# Tuning a minibinder against a sponge glutaredoxin

The target is a glutaredoxin domain-containing protein from Porifera: MAAKELVDKILKENKVAVFSKSYCPYCKMAKASLNETGVKYYLMEMEDRPDCDAIQNYLAQLTGGRTVPRVFIGGVCIGGGSETQEMQRSGELVAKLKEVGAL

The starting design is a 66-residue minibinder: SEEEEYFRWMAENMTEAEFEAEGERMMAEFLRNAFGSDPEERARQIRLNDLYQKYYDRMLRRKRAR

The site surrounds the target's C24-P25-Y26-C27 motif. Nearby are the loop residues K21, Y23, D48, T67 and V68 and the helical residues K28, M29 and D53. Every structure and outcome here is computed from a prediction of the interface, and none is measured.

Each mutant is made from the best design so far, the incumbent, and compared with it. The first incumbent is the starting design, which cannot be placed reliably on the target.

## 1. E20K

Reversing this charge in binder helix 2 is predicted to be harmful. Neither version has a trustworthy placement, so contacts cannot explain why, and E20 stays.

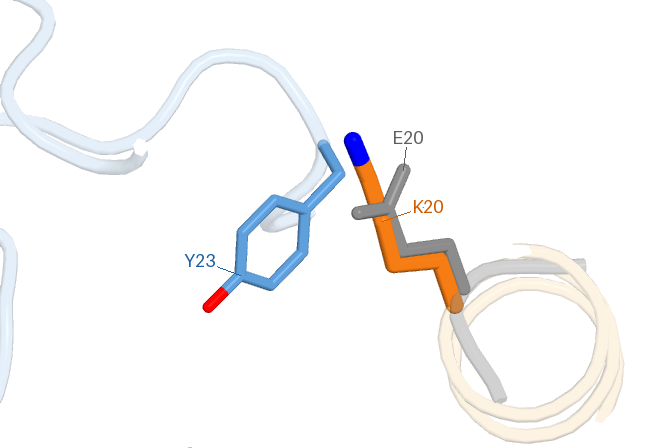
E20K near target Y23, with the old binder laid onto the new pose; the old side chain is gray, the new one orange and target residues blue. Each close-up shows one of several predicted models, with close polar atoms joined by dashes; the text counts only contacts that most of the models share.

## 2. Q45E and R64N

Together, these helix 3 mutations are predicted to be helpful, and the mutant becomes the incumbent. The binder now docks in a defined way: its E45 lies against target Y26 and hydrogen-bonds to it, while its N64 only grazes target D48. A carboxylate is a good acceptor for a tyrosine hydroxyl, but this comparison cannot divide the credit between the mutations.

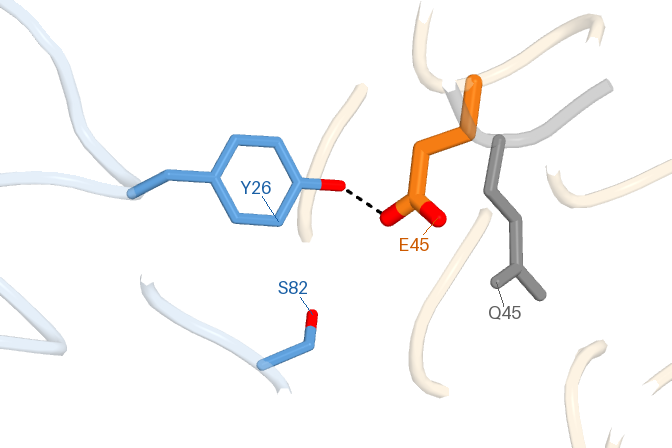
Q45E with target Y26 and S82.

## 3. I46L and D50L

This helix 3 pair is predicted to be harmless, with no real gain, and is not kept. Binder residue 46 brushes target T67 either way. L50 keeps the aspartate's packing on T67 and also reaches target R66. Binder N49 picks up T67, while binder Q53 trades a hydrogen bond to the target's V68 backbone for one to its K21. The gains and the loss may cancel.

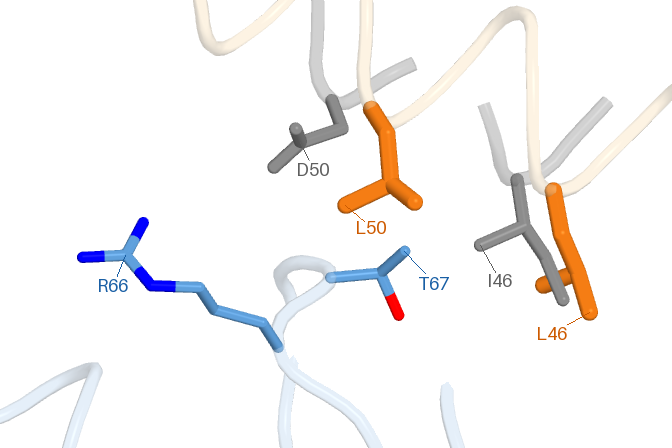
I46L and D50L with target R66 and T67.

## 4. M27P

M27P is predicted to be very harmful. The incumbent's methionine extends from helix 2 onto target P25 and Y26, whereas the mutant has no reliable placement. Proline lacks both that reach and the backbone NH used in helical hydrogen bonding, so it probably disturbs the helix as well as the packing.

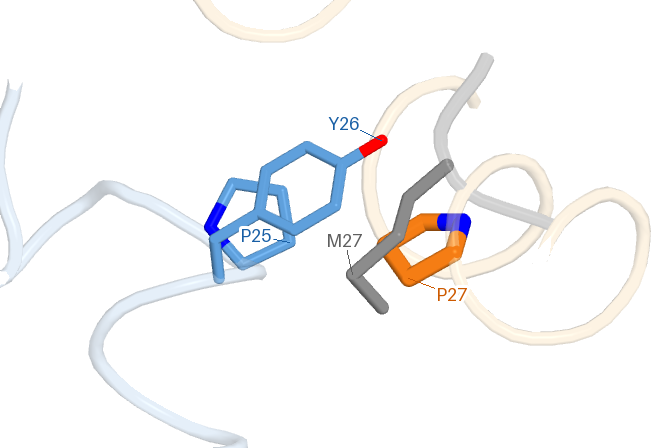
M27P with target P25 and Y26.

## 5. N64R

Restoring the original arginine is predicted to be helpful, and it is carried forward. Where N64 hardly reaches target D48, the longer, positive R64 forms a salt bridge with it. The new incumbent differs from the start only by Q45E, so that mutation accounts for the earlier gain.

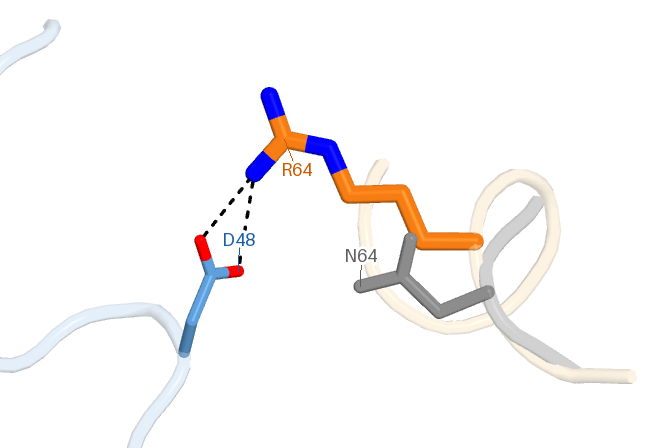
N64R with target D48.

## 6. I46L

On its own, I46L is predicted to be harmless, changing too little to displace the incumbent. The faint contact with target T67 fades, and binder Q53 shifts its packing from target Y23 to T67. Position 46 appears peripheral.

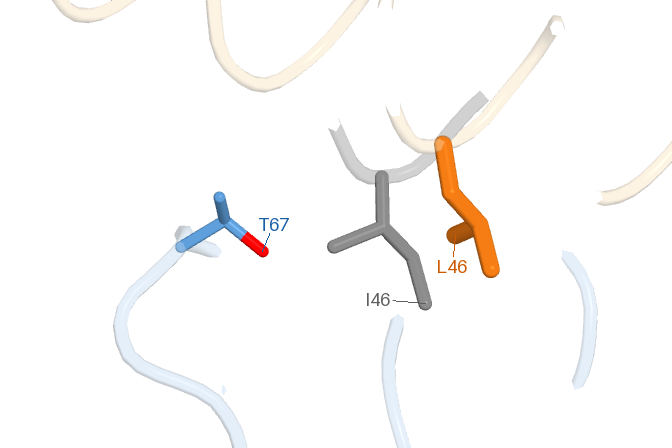
I46L with target T67.

## 7. M27K

Lysine at binder position 27 is predicted to be harmful. In this incumbent, M27 rests on target P25, Y26 and M29. K27 keeps P25 and Y26 but loses M29, and binder Q53 moves its packing from target Y23 to V68. Lysine's hydrocarbon stem can partly imitate methionine, but its charged tip probably suits this nonpolar patch poorly.

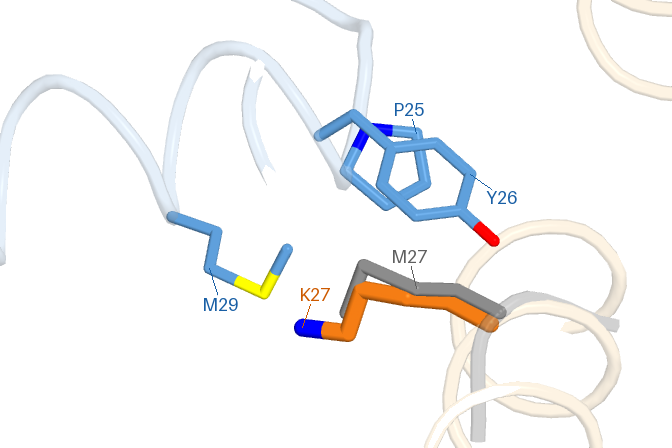
M27K with target P25, Y26 and M29.

## 8. E20L

E20L is predicted to be strongly harmful. Binder E20 lies against target Y23 and forms a salt bridge with target K28; with leucine, the docking becomes uncertain. Since lysine also fares worse here, the negative charge facing K28 is probably what counts.

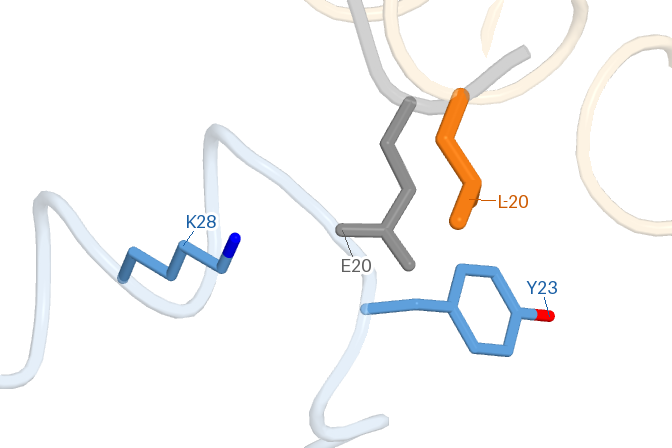
E20L with target Y23 and K28.

## 9. L31F

Enlarging this helix 2 residue is predicted to be very harmful. L31 touches target M29, and F31 adds target Y26. Binder Y52 also gains a hydrogen bond to the target's Y23 backbone. However, binder M27 loses target M29, binder E45 loses its hydrogen bond to Y26, and binder Q53 loses its backbone hydrogen bond to Y23. The ring seems to crowd out better interactions than it supplies.

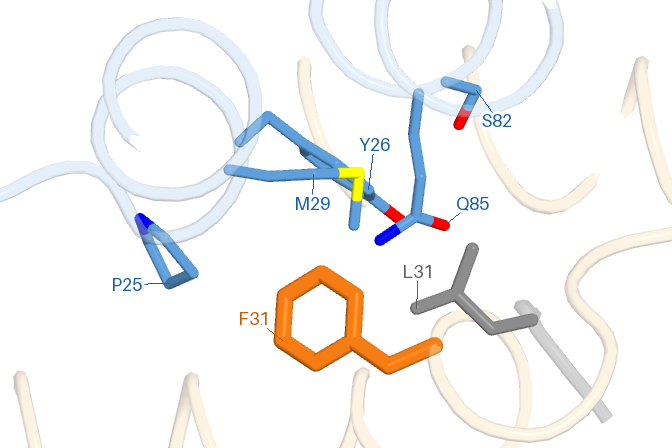
L31F with target P25, Y26, M29, S82 and Q85.

## 10. F35N and E45R

The combination is predicted to be highly harmful. In a binder loop, F35 skims target E86 and R89, while N35 makes no lasting contact. R45 still leans on target Y26 but lacks the glutamate's hydrogen bond. That loss is a plausible cause, given the value of Q45E, though neither mutation is tested alone.

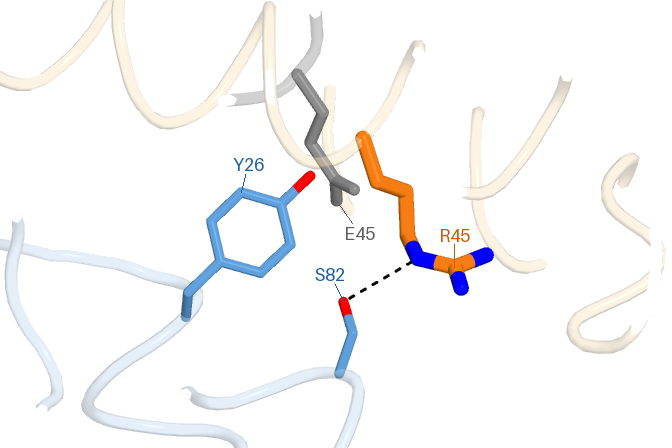
E45R with target Y26 and S82.

## 11. E24W

Tryptophan at this helix 2 position is predicted to be harmful. E24 sits against target P25 and forms a salt bridge with target K28. W24 touches the same residues but cannot pair with the charge, and binder Q53 loses its packing on target Y23. Extra surface apparently does not replace the salt bridge.

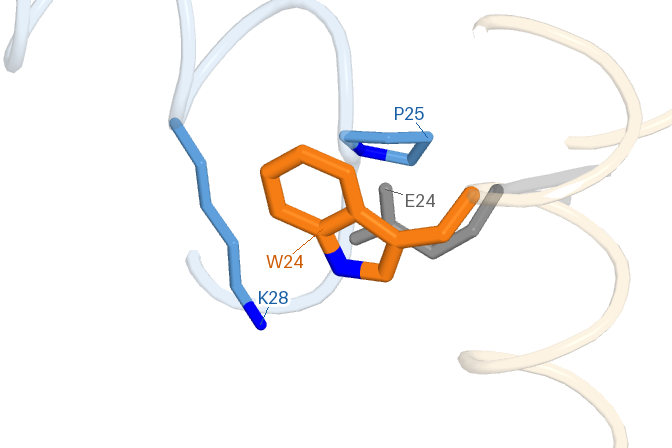
E24W with target P25 and K28.

## 12. D57L

D57L is predicted to be severely harmful. From helix 3, D57 nestles against target K21, forms a salt bridge with it and hydrogen-bonds to target Y23. Leucine has a similar branched shape but no polar group, which may be why the mutant finds no convincing position on the target.

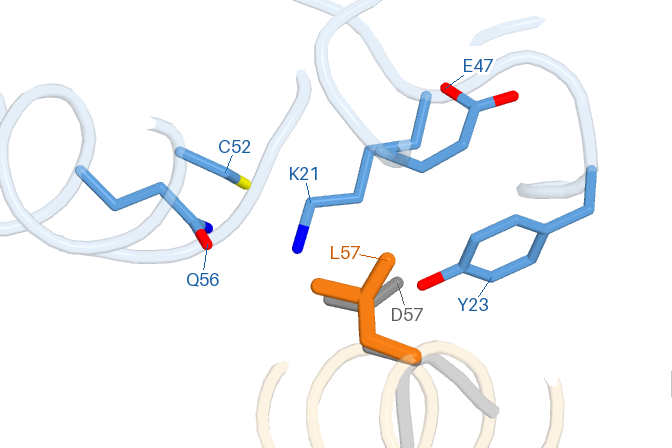
D57L, laid onto the incumbent's pose, with target K21, Y23, E47, C52 and Q56.

## 13. L31F and R61K

This double mutant is predicted to be very harmful. The incumbent's L31 contacts target M29 and its R61 forms a salt bridge with target D53, but the mutant's placement is too uncertain to read. L31F is already very damaging alone, so the result says little about lysine at 61.

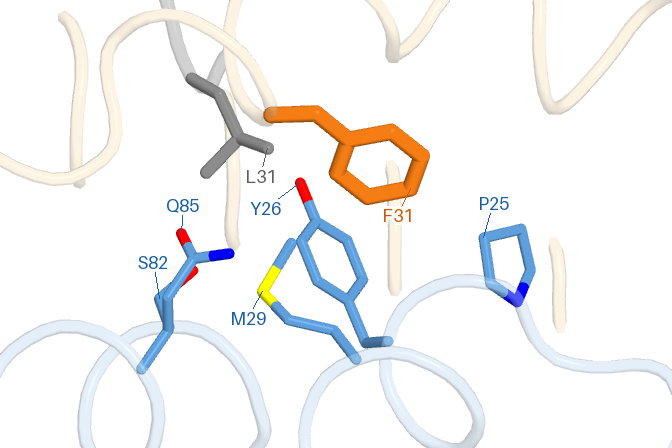
L31F with target P25, Y26, M29, S82 and Q85.

## 14. N49H

Histidine at this helix 3 position is predicted to be harmful. N49 touches target Y26; H49 keeps that, reaches target T67 and hydrogen-bonds to the target's V68 backbone. Binder L31 gains target P25 and Y26, and binder Y52 bonds to the target's Y23 backbone. Meanwhile, binder M27 comes off P25 and Y26, and binder E20 loses its salt bridge to target K28. Accommodating the ring may shift helix 2 at a net cost.

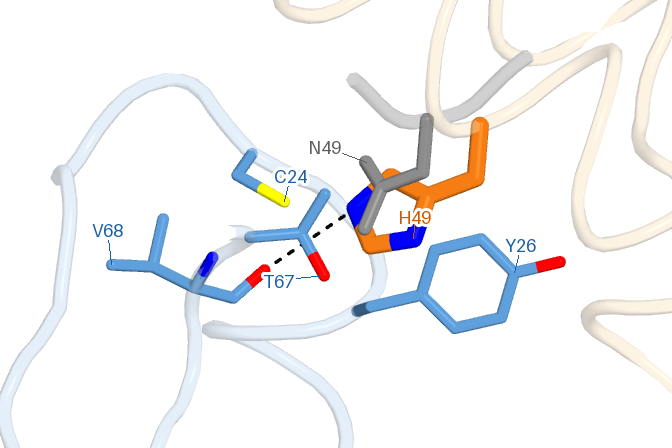
N49H with target C24, Y26, T67 and V68.

## 15. R61Q

Removing this helix 3 charge is predicted to be strongly harmful. The salt bridge to target D53 disappears, and the shorter, neutral Q61 finds no steady partner. Binder E20 and Q53 also stop packing against target Y23, although Q53 gains target T67 and V68. The charge pair probably helps anchor this end of the helix.

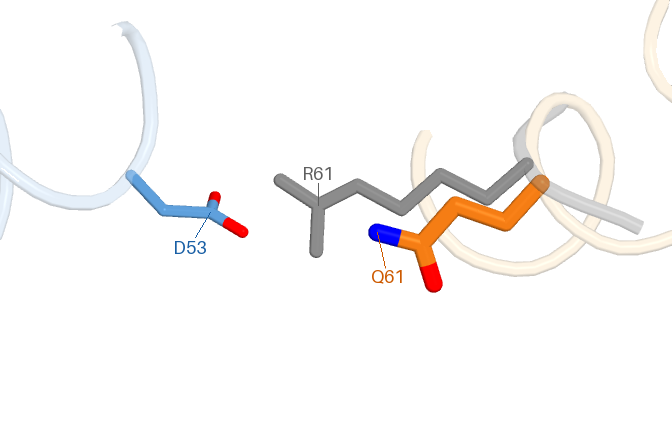
R61Q with target D53, the old binder laid onto the new pose.

## 16. N49L

N49L is predicted to be very helpful, and this mutant takes over as incumbent. L49 retains the contact with target Y26 and adds target T67, which binder Q53 now touches too. Histidine also reaches T67, so that contact alone is not the explanation. More likely, leucine fills the space with a nonpolar side chain while leaving the helix 2 contacts intact.

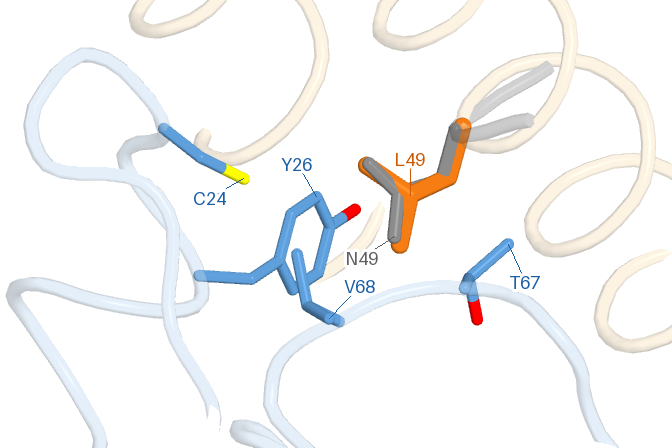
N49L with target C24, Y26, T67 and V68.

## 17. L49F

Going up in size to phenylalanine is predicted to be harmful, so L49 stays. F49 keeps target Y26 but exchanges T67 for P25. Binder D50 and Q53 lose target T67 as well, and Q53 stops packing against target Y23 while gaining hydrogen bonds to target K21 and Q56. The ring appears too bulky to sit where leucine does.

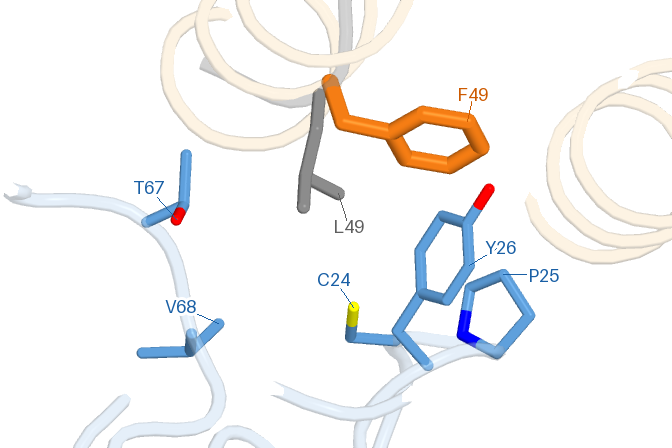
L49F with target C24, P25, Y26, T67 and V68.

## 18. Y52F and D57F

These helix 3 mutations together are predicted to be very harmful. In the incumbent, Y52 rests on target Y23 and P25, and D57 makes its polar links to target K21 and Y23. The mutant cannot be docked with confidence. D57L points to the lost aspartate as a likely cause, but the share of Y52F is unknown.

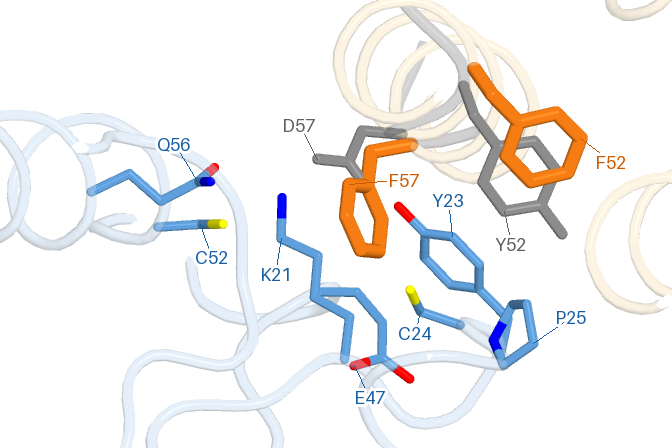
Y52F and D57F, laid onto the incumbent's pose, with target K21, Y23, C24, P25, E47, C52 and Q56.

## What this target wants

The best design carries Q45E and N49L. It has a confidently modelled interface and is predicted to be far better than the start.

Its sequence is: SEEEEYFRWMAENMTEAEFEAEGERMMAEFLRNAFGSDPEERAREIRLLDLYQKYYDRMLRRKRAR

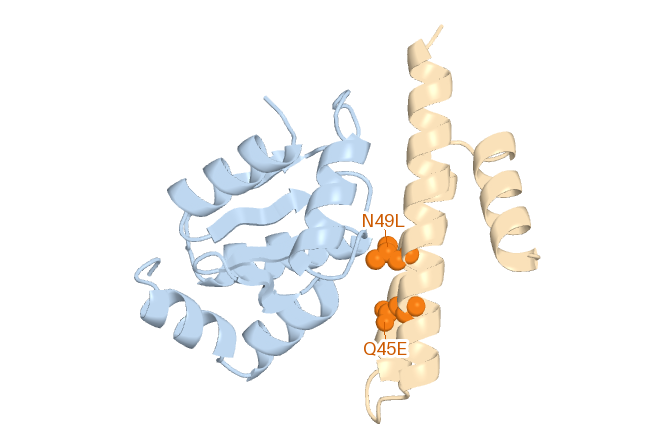
The final complex, with the target pale blue, the binder pale orange and side chains that differ from the start as orange spheres.

The predictions favor a snug nonpolar center, with binder M27, L31 and L49 covering target P25, Y26, M29 and T67, and binder E45 hydrogen-bonding to Y26. Binder Y52, Q53, Y56 and L60 gather around target Y23, though none is mutated alone.

Around that center, they favor complementary charges: acidic binder residues at 20 and 24 for target K28, aspartate at 57 for target K21 and Y23, and arginines at 61 and 64 for target D53 and D48. Binder positions 46 and 50 tolerate leucine without benefit.

They disfavor removing those charge pairs, putting proline or lysine at binder position 27, and placing aromatic rings at 31 or 49, where new contacts come at the expense of existing ones.